# Fitting a minibinder to a Caryophanon phosphoesterase

The starting design is a 63-residue minibinder that lays its second and third helices against a calcineurin-like phosphoesterase domain-containing protein from Caryophanon.

Target sequence: MQLAIISDLHSNTKALKAVLKHIEDVAPQAPIICLGDLFECTVSKKKAQHLRNMSLEHAAITSEKFQKLLRFLTIRGNQEERIAKVTGLEKFEHYPETITIDDLLFIHGHQFEWSVDWTPTFPNYPQRIIFFGHSHQAAYYVDNLRILAKPNAVLYTEHVTQSFINVGSVVDHLEWALYDTVAKTVTFKKVGY

Starting design: MELEEFAEKLKNDKEFQRQFMATAQGLDFEDAFISWYNILNGGKNSEEELKKIFKKFKELLKK

Predicted starting complex, target first:
Amino acid sequence: MQLAIISDLHSNTKALKAVLKHIEDVAPQAPIICLGDLFECTVSKKKAQHLRNMSLEHAAITSEKFQKLLRFLTIRGNQEERIAKVTGLEKFEHYPETITIDDLLFIHGHQFEWSVDWTPTFPNYPQRIIFFGHSHQAAYYVDNLRILAKPNAVLYTEHVTQSFINVGSVVDHLEWALYDTVAKTVTFKKVGY
Amino acid sequence: MELEEFAEKLKNDKEFQRQFMATAQGLDFEDAFISWYNILNGGKNSEEELKKIFKKFKELLKK
């Protein structure tokens, strides 16, 4: 089967619609997994340390139109964690931090250590393929080498022992990844390409 | 994966159970079931078929 992976929506209805349309055109039966940062929190990290009991409408950019599009598996990103902290809403506390399926790990990536230039240091994971986002940079990492992904680039994951795959961002770049479970390939997708 | 195998996995695989329950609390229960079942069945079912399978799953839960 084919699996579509998206990340970093940041409450952008237009971008999400464009990516969902592109997924329907390219892989109409592919299930979708979102890696988190569904919402854009209105409160900075520093201010969030001191804010509690906010309503959702004040803590996150959102609309009924946007929320109706969220019909796929998701995990939480750092935006959902912040919204949960300032609102206390149970829904945002209950999003899973990770999903594991066979040899696949789905994680937002804010859990990693990040250098000033947005270079991640990866934990040891037992999975063969780790899908993440957070930096909004479509790339793959093999043998500690970062390779920026061009639209329609294909990674043959069976050629390497382990792959870390940044799927890019919906909000900034209209990016997503297509995983073929039979071919064991990741294709980096972008609307317009 | 058949519906009976999905139910077995939900009962006996503690990691899968944890992931499903977390997802179902954050999502609508129907959406969580349909998404998980579709992924674990290789994406071969149409949306209409998945809705019928969900109705059958609910009947199995009533006992």

All structures and effects here come from computed predictions, and none has been confirmed by experiment.

On binder helix 2, Gln19 hydrogen-bonds to target Thr100, while Ala22, Thr23 and Gln25 rest on target Pro96, Leu73 and His94, respectively. On helix 3, Asp31 forms a salt bridge with target Arg71, and Ser35, Trp36 and Ile39 gather around target Leu73.

Each mutant is built on and compared with the parent sequence, the best design so far. Residues are the binder's unless marked as the target's.

## The two contact helices

Problem: What does p.Gln19Asn/p.Asp31Asn/p.Ile39His do?

Solution: It is predicted to destabilize the complex greatly. No reliable pose emerges, so the cause is uncertain. The mutations shorten a hydrogen-bonding side chain, neutralize the partner of target Arg71, and put a polar ring where Ile39 meets nonpolar target Pro31, Ile33 and Leu73.

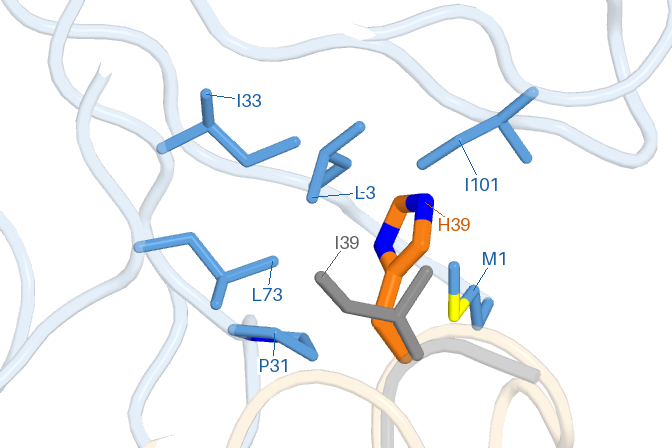
Mutation p.Ile39His overlaid on the parent pose near target Pro31, Ile33 and Leu73, with the old side chain gray, the new orange and target residues blue. In every panel, a dashed line is a polar contact in that particular model; the text goes by what most predictions agree on, which may be fewer bonds.

Problem: How does p.Ala22Asp/p.Gln25Thr fare?

Solution: The pair is predicted to be harmless, with no real gain, and is not kept. Asp22 still lies against target Pro96 and Thr25 against target His94, suggesting that these sites tolerate small polar groups. Thr23 gains contact with target Pro96, while Ile39 loses target Leu73.

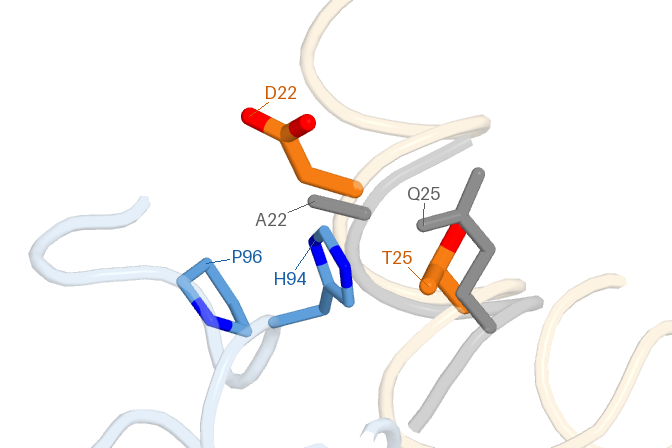
Mutations p.Ala22Asp/p.Gln25Thr beside target His94 and Pro96.

Problem: What follows from p.Ala22Ile/p.Ser35Tyr?

Solution: This mutant is predicted to bind more weakly. Larger side chains replace small ones facing target Pro96 and Leu73. Crowding is plausible, but there is no dependable pose to show it.

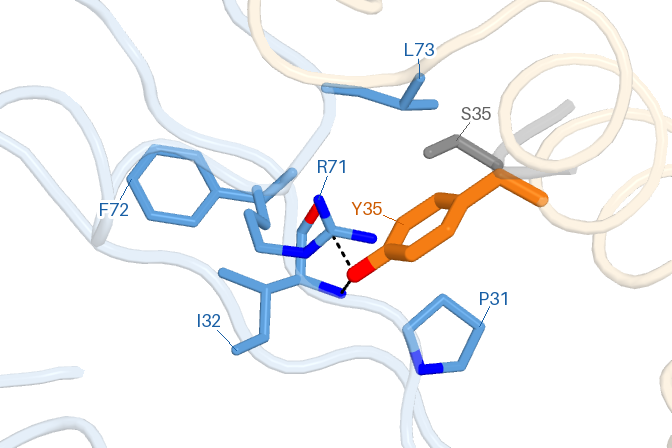
Mutation p.Ser35Tyr near target Arg71, Phe72 and Leu73.

Problem: What about p.Ala22Val/p.Thr23Val/p.Ser35Glu?

Solution: The prediction is much weaker binding, and the placement is uncertain. Valine adds branching beside target Pro96 and removes the hydroxyl at position 23, while Glu35 may bring an unpaired charge against nonpolar target Leu73.

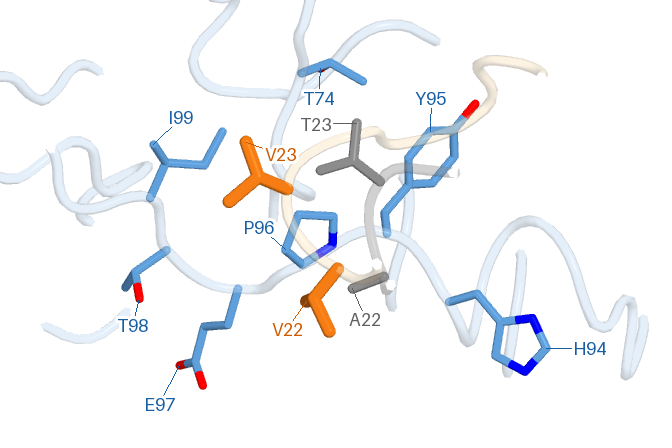
Mutations p.Ala22Val/p.Thr23Val overlaid on the parent pose near target Thr74, Pro96 and Ile99.

Problem: How does p.Asp31Gly/p.Lys44Gln affect the complex?

Solution: It is predicted to destabilize it. Gly31 loses the salt bridge to target Arg71 and holds no lasting contact, while loop residue Gln44 grazes target Gln29 as lysine does. Glu47 pairs with target Arg71 instead, apparently without making up the loss.

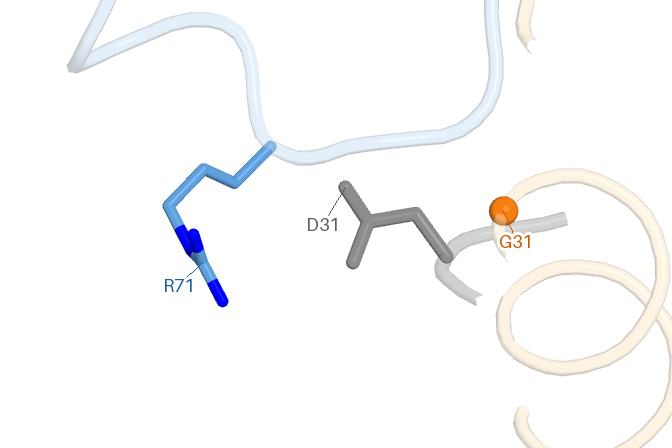
Mutation p.Asp31Gly beside target Arg71.

## Helix 2 and the following loop

Problem: What is the effect of p.Glu15Arg/p.Gln25Phe?

Solution: These mutations are predicted to be very harmful. One reverses a helix 2 charge at the edge of target Thr100, and the other swaps an amide for a rigid ring by target His94. Without a trustworthy pose, the contacts cannot explain the result.

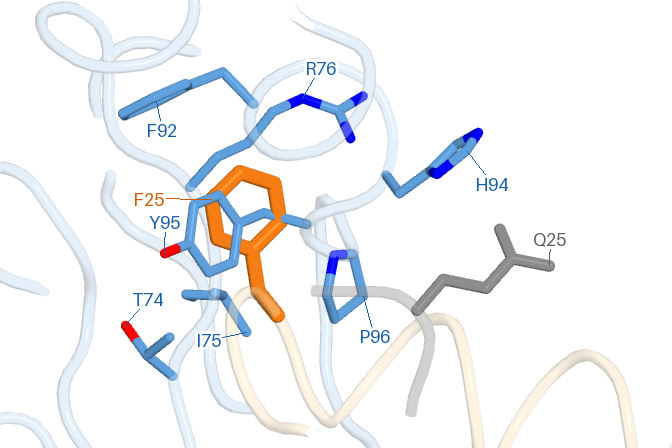
Mutation p.Gln25Phe overlaid on the parent pose near target Phe92, His94 and Tyr95.

Problem: How does p.Thr23Asp/p.Leu27Met compare?

Solution: Far weaker binding is predicted, with no settled pose. Thr23 lies against target Leu73, where a carboxylate could be costly to shield from water. Methionine adds flexibility where loop residue Leu27 only skims target Leu70, Phe72 and Leu73.

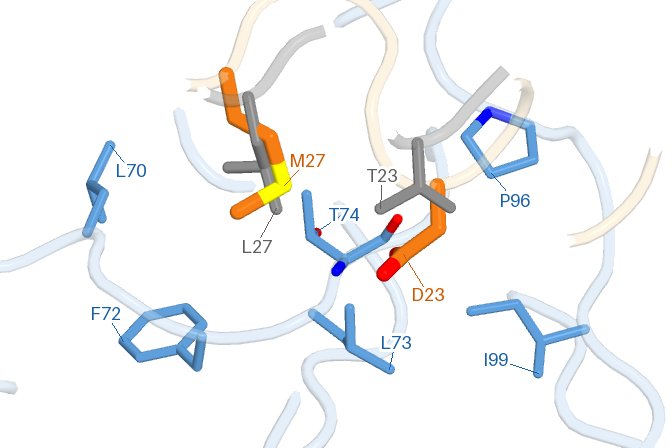
Mutations p.Thr23Asp/p.Leu27Met overlaid on the parent pose near target Leu70, Phe72 and Leu73.

Problem: What happens with p.Gln19Asn/p.Gly26Ala?

Solution: The pair is predicted to destabilize the complex severely, leaving its geometry unclear. Asparagine may be too short for Gln19's hydrogen bonds to target Thr100. Alanine also restricts the loop where Gly26 brushes target Lys91, His94 and Tyr95.

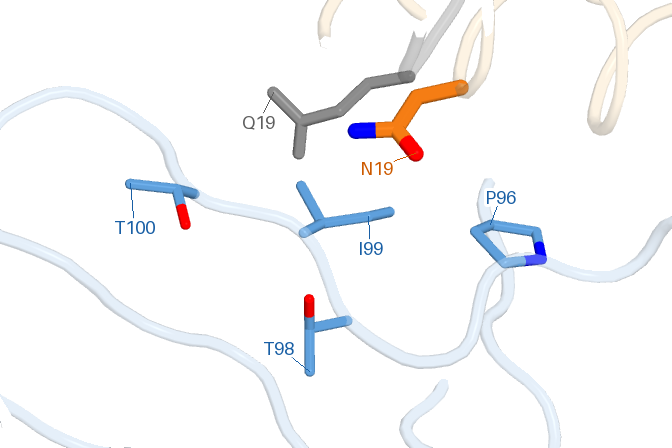
Mutation p.Gln19Asn near target Ile99 and Thr100.

Problem: And p.Glu15Ala/p.Gln19Asn/p.Gln25Lys?

Solution: This mutant is predicted to bind far more weakly and has no reliable placement. It removes an acid near target Thr100 and adds a positive charge by target His94. Asn19 recurs in another large loss, which casts suspicion on it without isolating it.

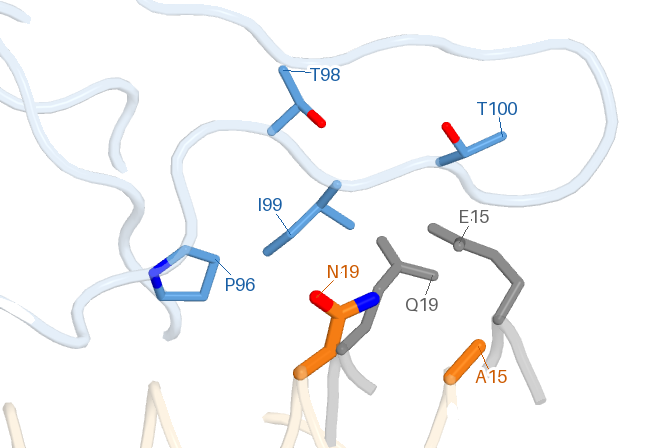
Mutations p.Gln19Asn/p.Glu15Ala near target Thr98, Ile99 and Thr100.

Problem: What does p.Gln19Asp/p.Gln25His bring?

Solution: It is predicted to be harmful. Aspartate is shorter than glutamine and lacks its hydrogen-bond donor, so it may suit target Thr100 poorly. His25 replaces the amide facing target His94, but the pose is too uncertain to judge either fit.

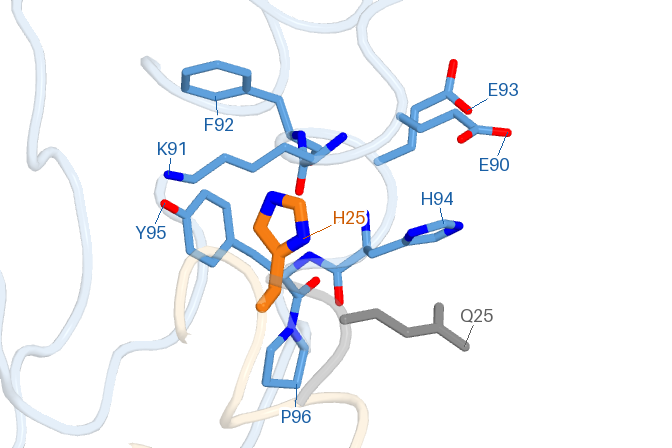
Mutation p.Gln25His overlaid on the parent pose near target Lys91, His94 and Tyr95.

Problem: How does p.Ala22Leu/p.Leu27Tyr/p.Asp31Ser fare?

Solution: A large drop in stability is predicted, without a credible pose. Bulk grows near target Pro96 and Phe72, and neutral Ser31 cannot form a salt bridge with target Arg71. Any of these could contribute.

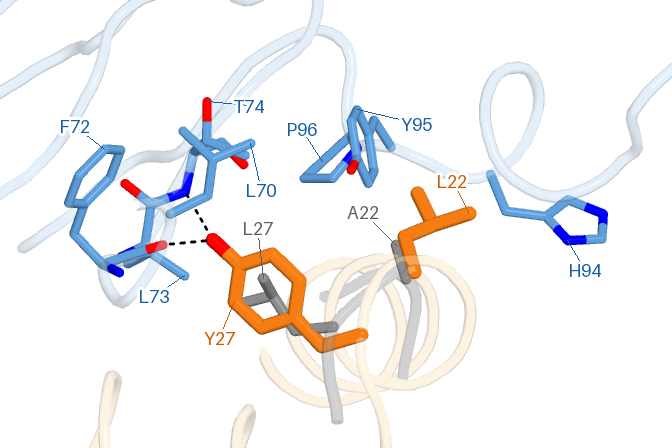
Mutations p.Leu27Tyr/p.Ala22Leu near target Phe72, Leu73 and Pro96.

Problem: What results from p.Gln25Asp/p.Gly26Leu/p.Asn38Gly?

Solution: The combination is predicted to be very harmful. It puts an acid by target His94, adds a branched side chain to the loop, and removes a helix 3 amide that grazes target Pro31. No clear pose is available to separate their effects.

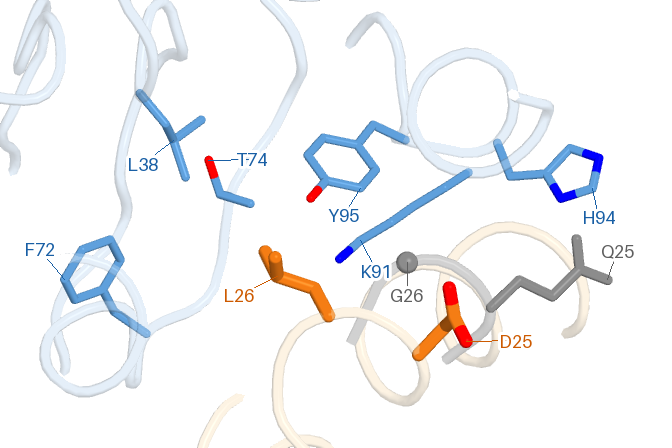
Mutations p.Gly26Leu/p.Gln25Asp near target Lys91, His94 and Tyr95.

## The helices and their adjoining loops

Problem: What does p.Gln19Glu/p.Asp31Glu/p.Lys44Asp change?

Solution: The mutant is predicted to bind more weakly, with uncertain placement. Glu19 keeps glutamine's length but loses its donor near target Thr100, Glu31 lengthens the acid facing target Arg71, and Asp44 reverses a charge near target Gln29. Preserving length or charge alone may not preserve a contact.

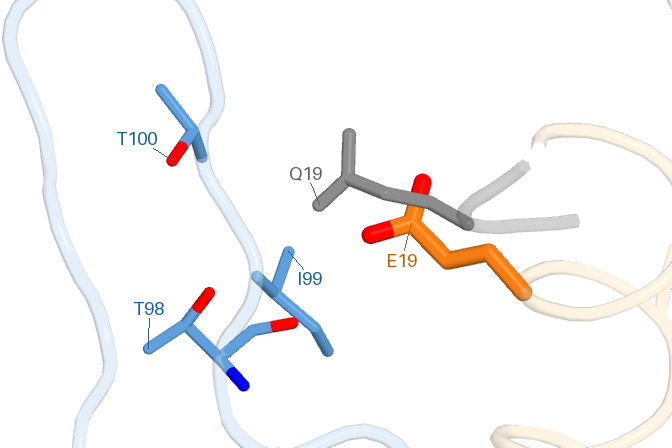
Mutation p.Gln19Glu near target Thr98, Ile99 and Thr100.

Problem: What is the outcome of p.Ala22Pro/p.Lys44Ala?

Solution: Destabilization is predicted. Position 22 leaves target Pro96, position 44 leaves target Gln29, and the binder shifts, perhaps because proline distorts helix 2. Leu27 gains target Arg71 and Ile39 gains target Ile101, but Gln25 loses target His94.

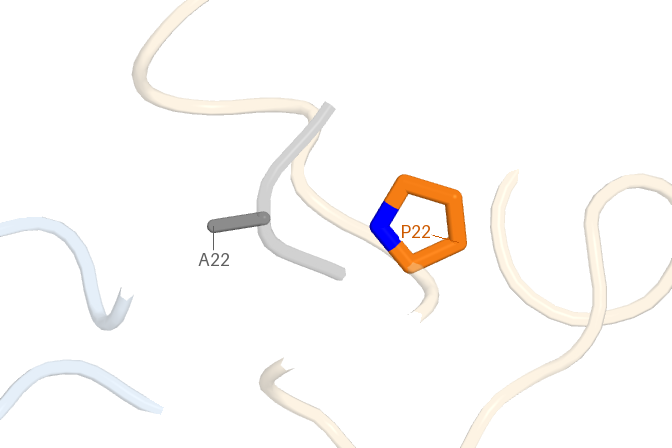
Mutation p.Ala22Pro, with the old binder overlaid on the new pose and no target residue near enough to draw.

Problem: How does p.Gly26Tyr/p.Ile39Val compare?

Solution: It is predicted to bind much more tightly and becomes the parent sequence. Where Gly26 makes only glancing contact, Tyr26 packs against target Thr74 and Tyr95 and hydrogen-bonds to the target Thr74 backbone. The smaller Val39 keeps target Pro31, Ile33 and Leu73.

Nearby, Asn38 settles onto target Pro31, and the backbones of Gly42 and Gly43 hydrogen-bond to target Gln2 and Gln29. A ring with a polar tip plausibly suits the mixed surface at position 26, although the two mutations are not tested separately.

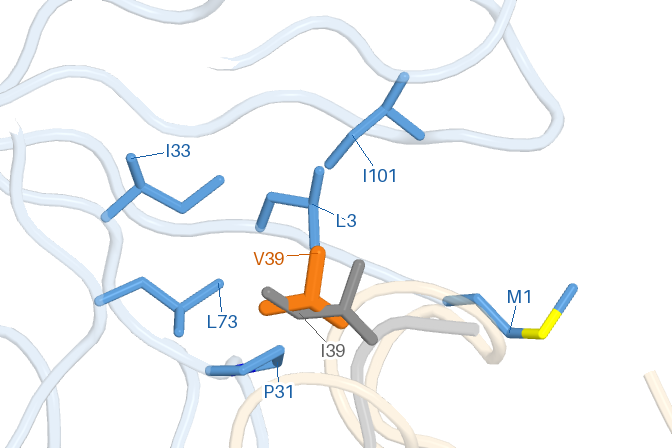
Mutation p.Ile39Val near target Pro31, Ile33 and Leu73.

Problem: What does p.Leu27Ser/p.Asn38Gly/p.Gly42Leu do to this parent sequence?

Solution: It is predicted to stabilize the complex greatly, and all three mutations are carried forward. Loop residue Leu42 trades glycine's backbone hydrogen bond to target Gln2 for packing on target Ile101 and Thr181, plausibly covering nonpolar surface. Ser27 retains leucine's contact with target Arg71, while Gly38 largely releases target Pro31.

The binder shifts, bringing Arg18 and Ala22 onto target His94 and Gln19 onto target Pro96. Gln25 leaves target His94, and Gln19 and Tyr26 lose their hydrogen bonds to the target backbone. The gain belongs to the set as a whole.

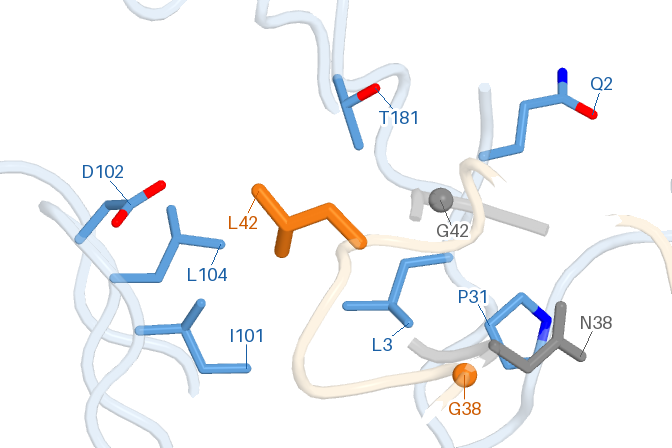
Mutations p.Gly42Leu/p.Asn38Gly near target Pro31, Ile101 and Thr181.

Problem: What follows from p.Arg18Lys/p.Leu42Gly?

Solution: The pair is predicted to be very harmful and is not kept. Lys18 on helix 2 still meets target His94, but Gly42 scarcely reaches target Ile101 and Thr181, making lost leucine packing the likelier cause.

Gln25, Trp36 and Val39 also lose target Lys91, Ile99 and Pro31, respectively. New hydrogen bonds from Ser35 to the target Ile32 and Leu73 backbones, and contact between Ser46 and target Gln29, apparently do not compensate.

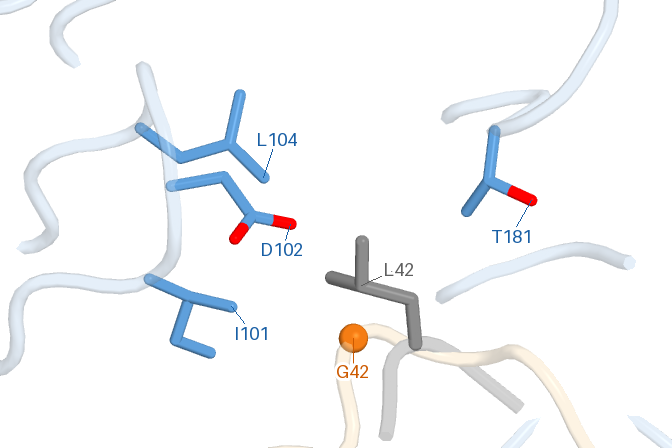
Mutation p.Leu42Gly near target Ile101 and Thr181.

## The whole interface

The best design carries p.Gly26Tyr/p.Leu27Ser/p.Asn38Gly/p.Ile39Val/p.Gly42Leu. It has a confidently modelled interface and is predicted to bind far more tightly than the start.

Final design: MELEEFAEKLKNDKEFQRQFMATAQYSDFEDAFISWYGVLNLGKNSEEELKKIFKKFKELLKK

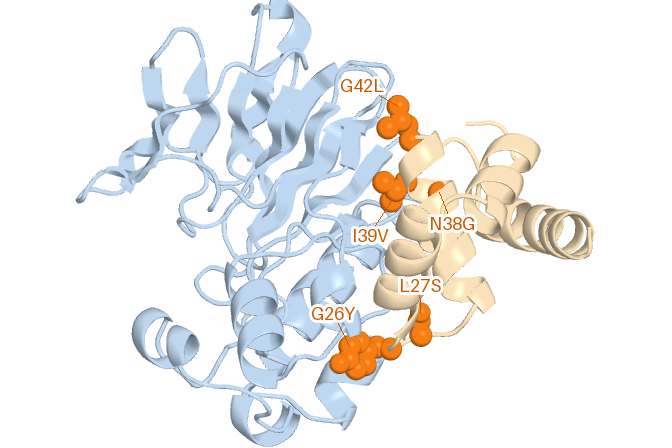
The final complex, with the target pale blue, the binder pale orange and side chains that differ from the start as orange spheres.

The predictions favor a nonpolar core, with Trp36 and Val39 covering the target patch around Leu73, Ile33 and Ile99, extended by Leu40 and Leu42 onto target Ile101. They favor tyrosine at position 26, which finally rests on target Phe39, Gln67 and Leu70, and aspartate at 31 to pair with target Arg71.

Around this core, the favored design keeps compact side chains at 22, 23, 27 and 35, Arg18 against target His94, Gln19 against target Pro96, and Gln25 hydrogen-bonded to target Tyr95.

The predictions discourage charge beside target Leu73, large nonpolar residues or proline at 22, replacing Gln19 or Asp31, and stripping away the Leu42 side chain. Because every mutant combines mutations, these single-position preferences remain inferences.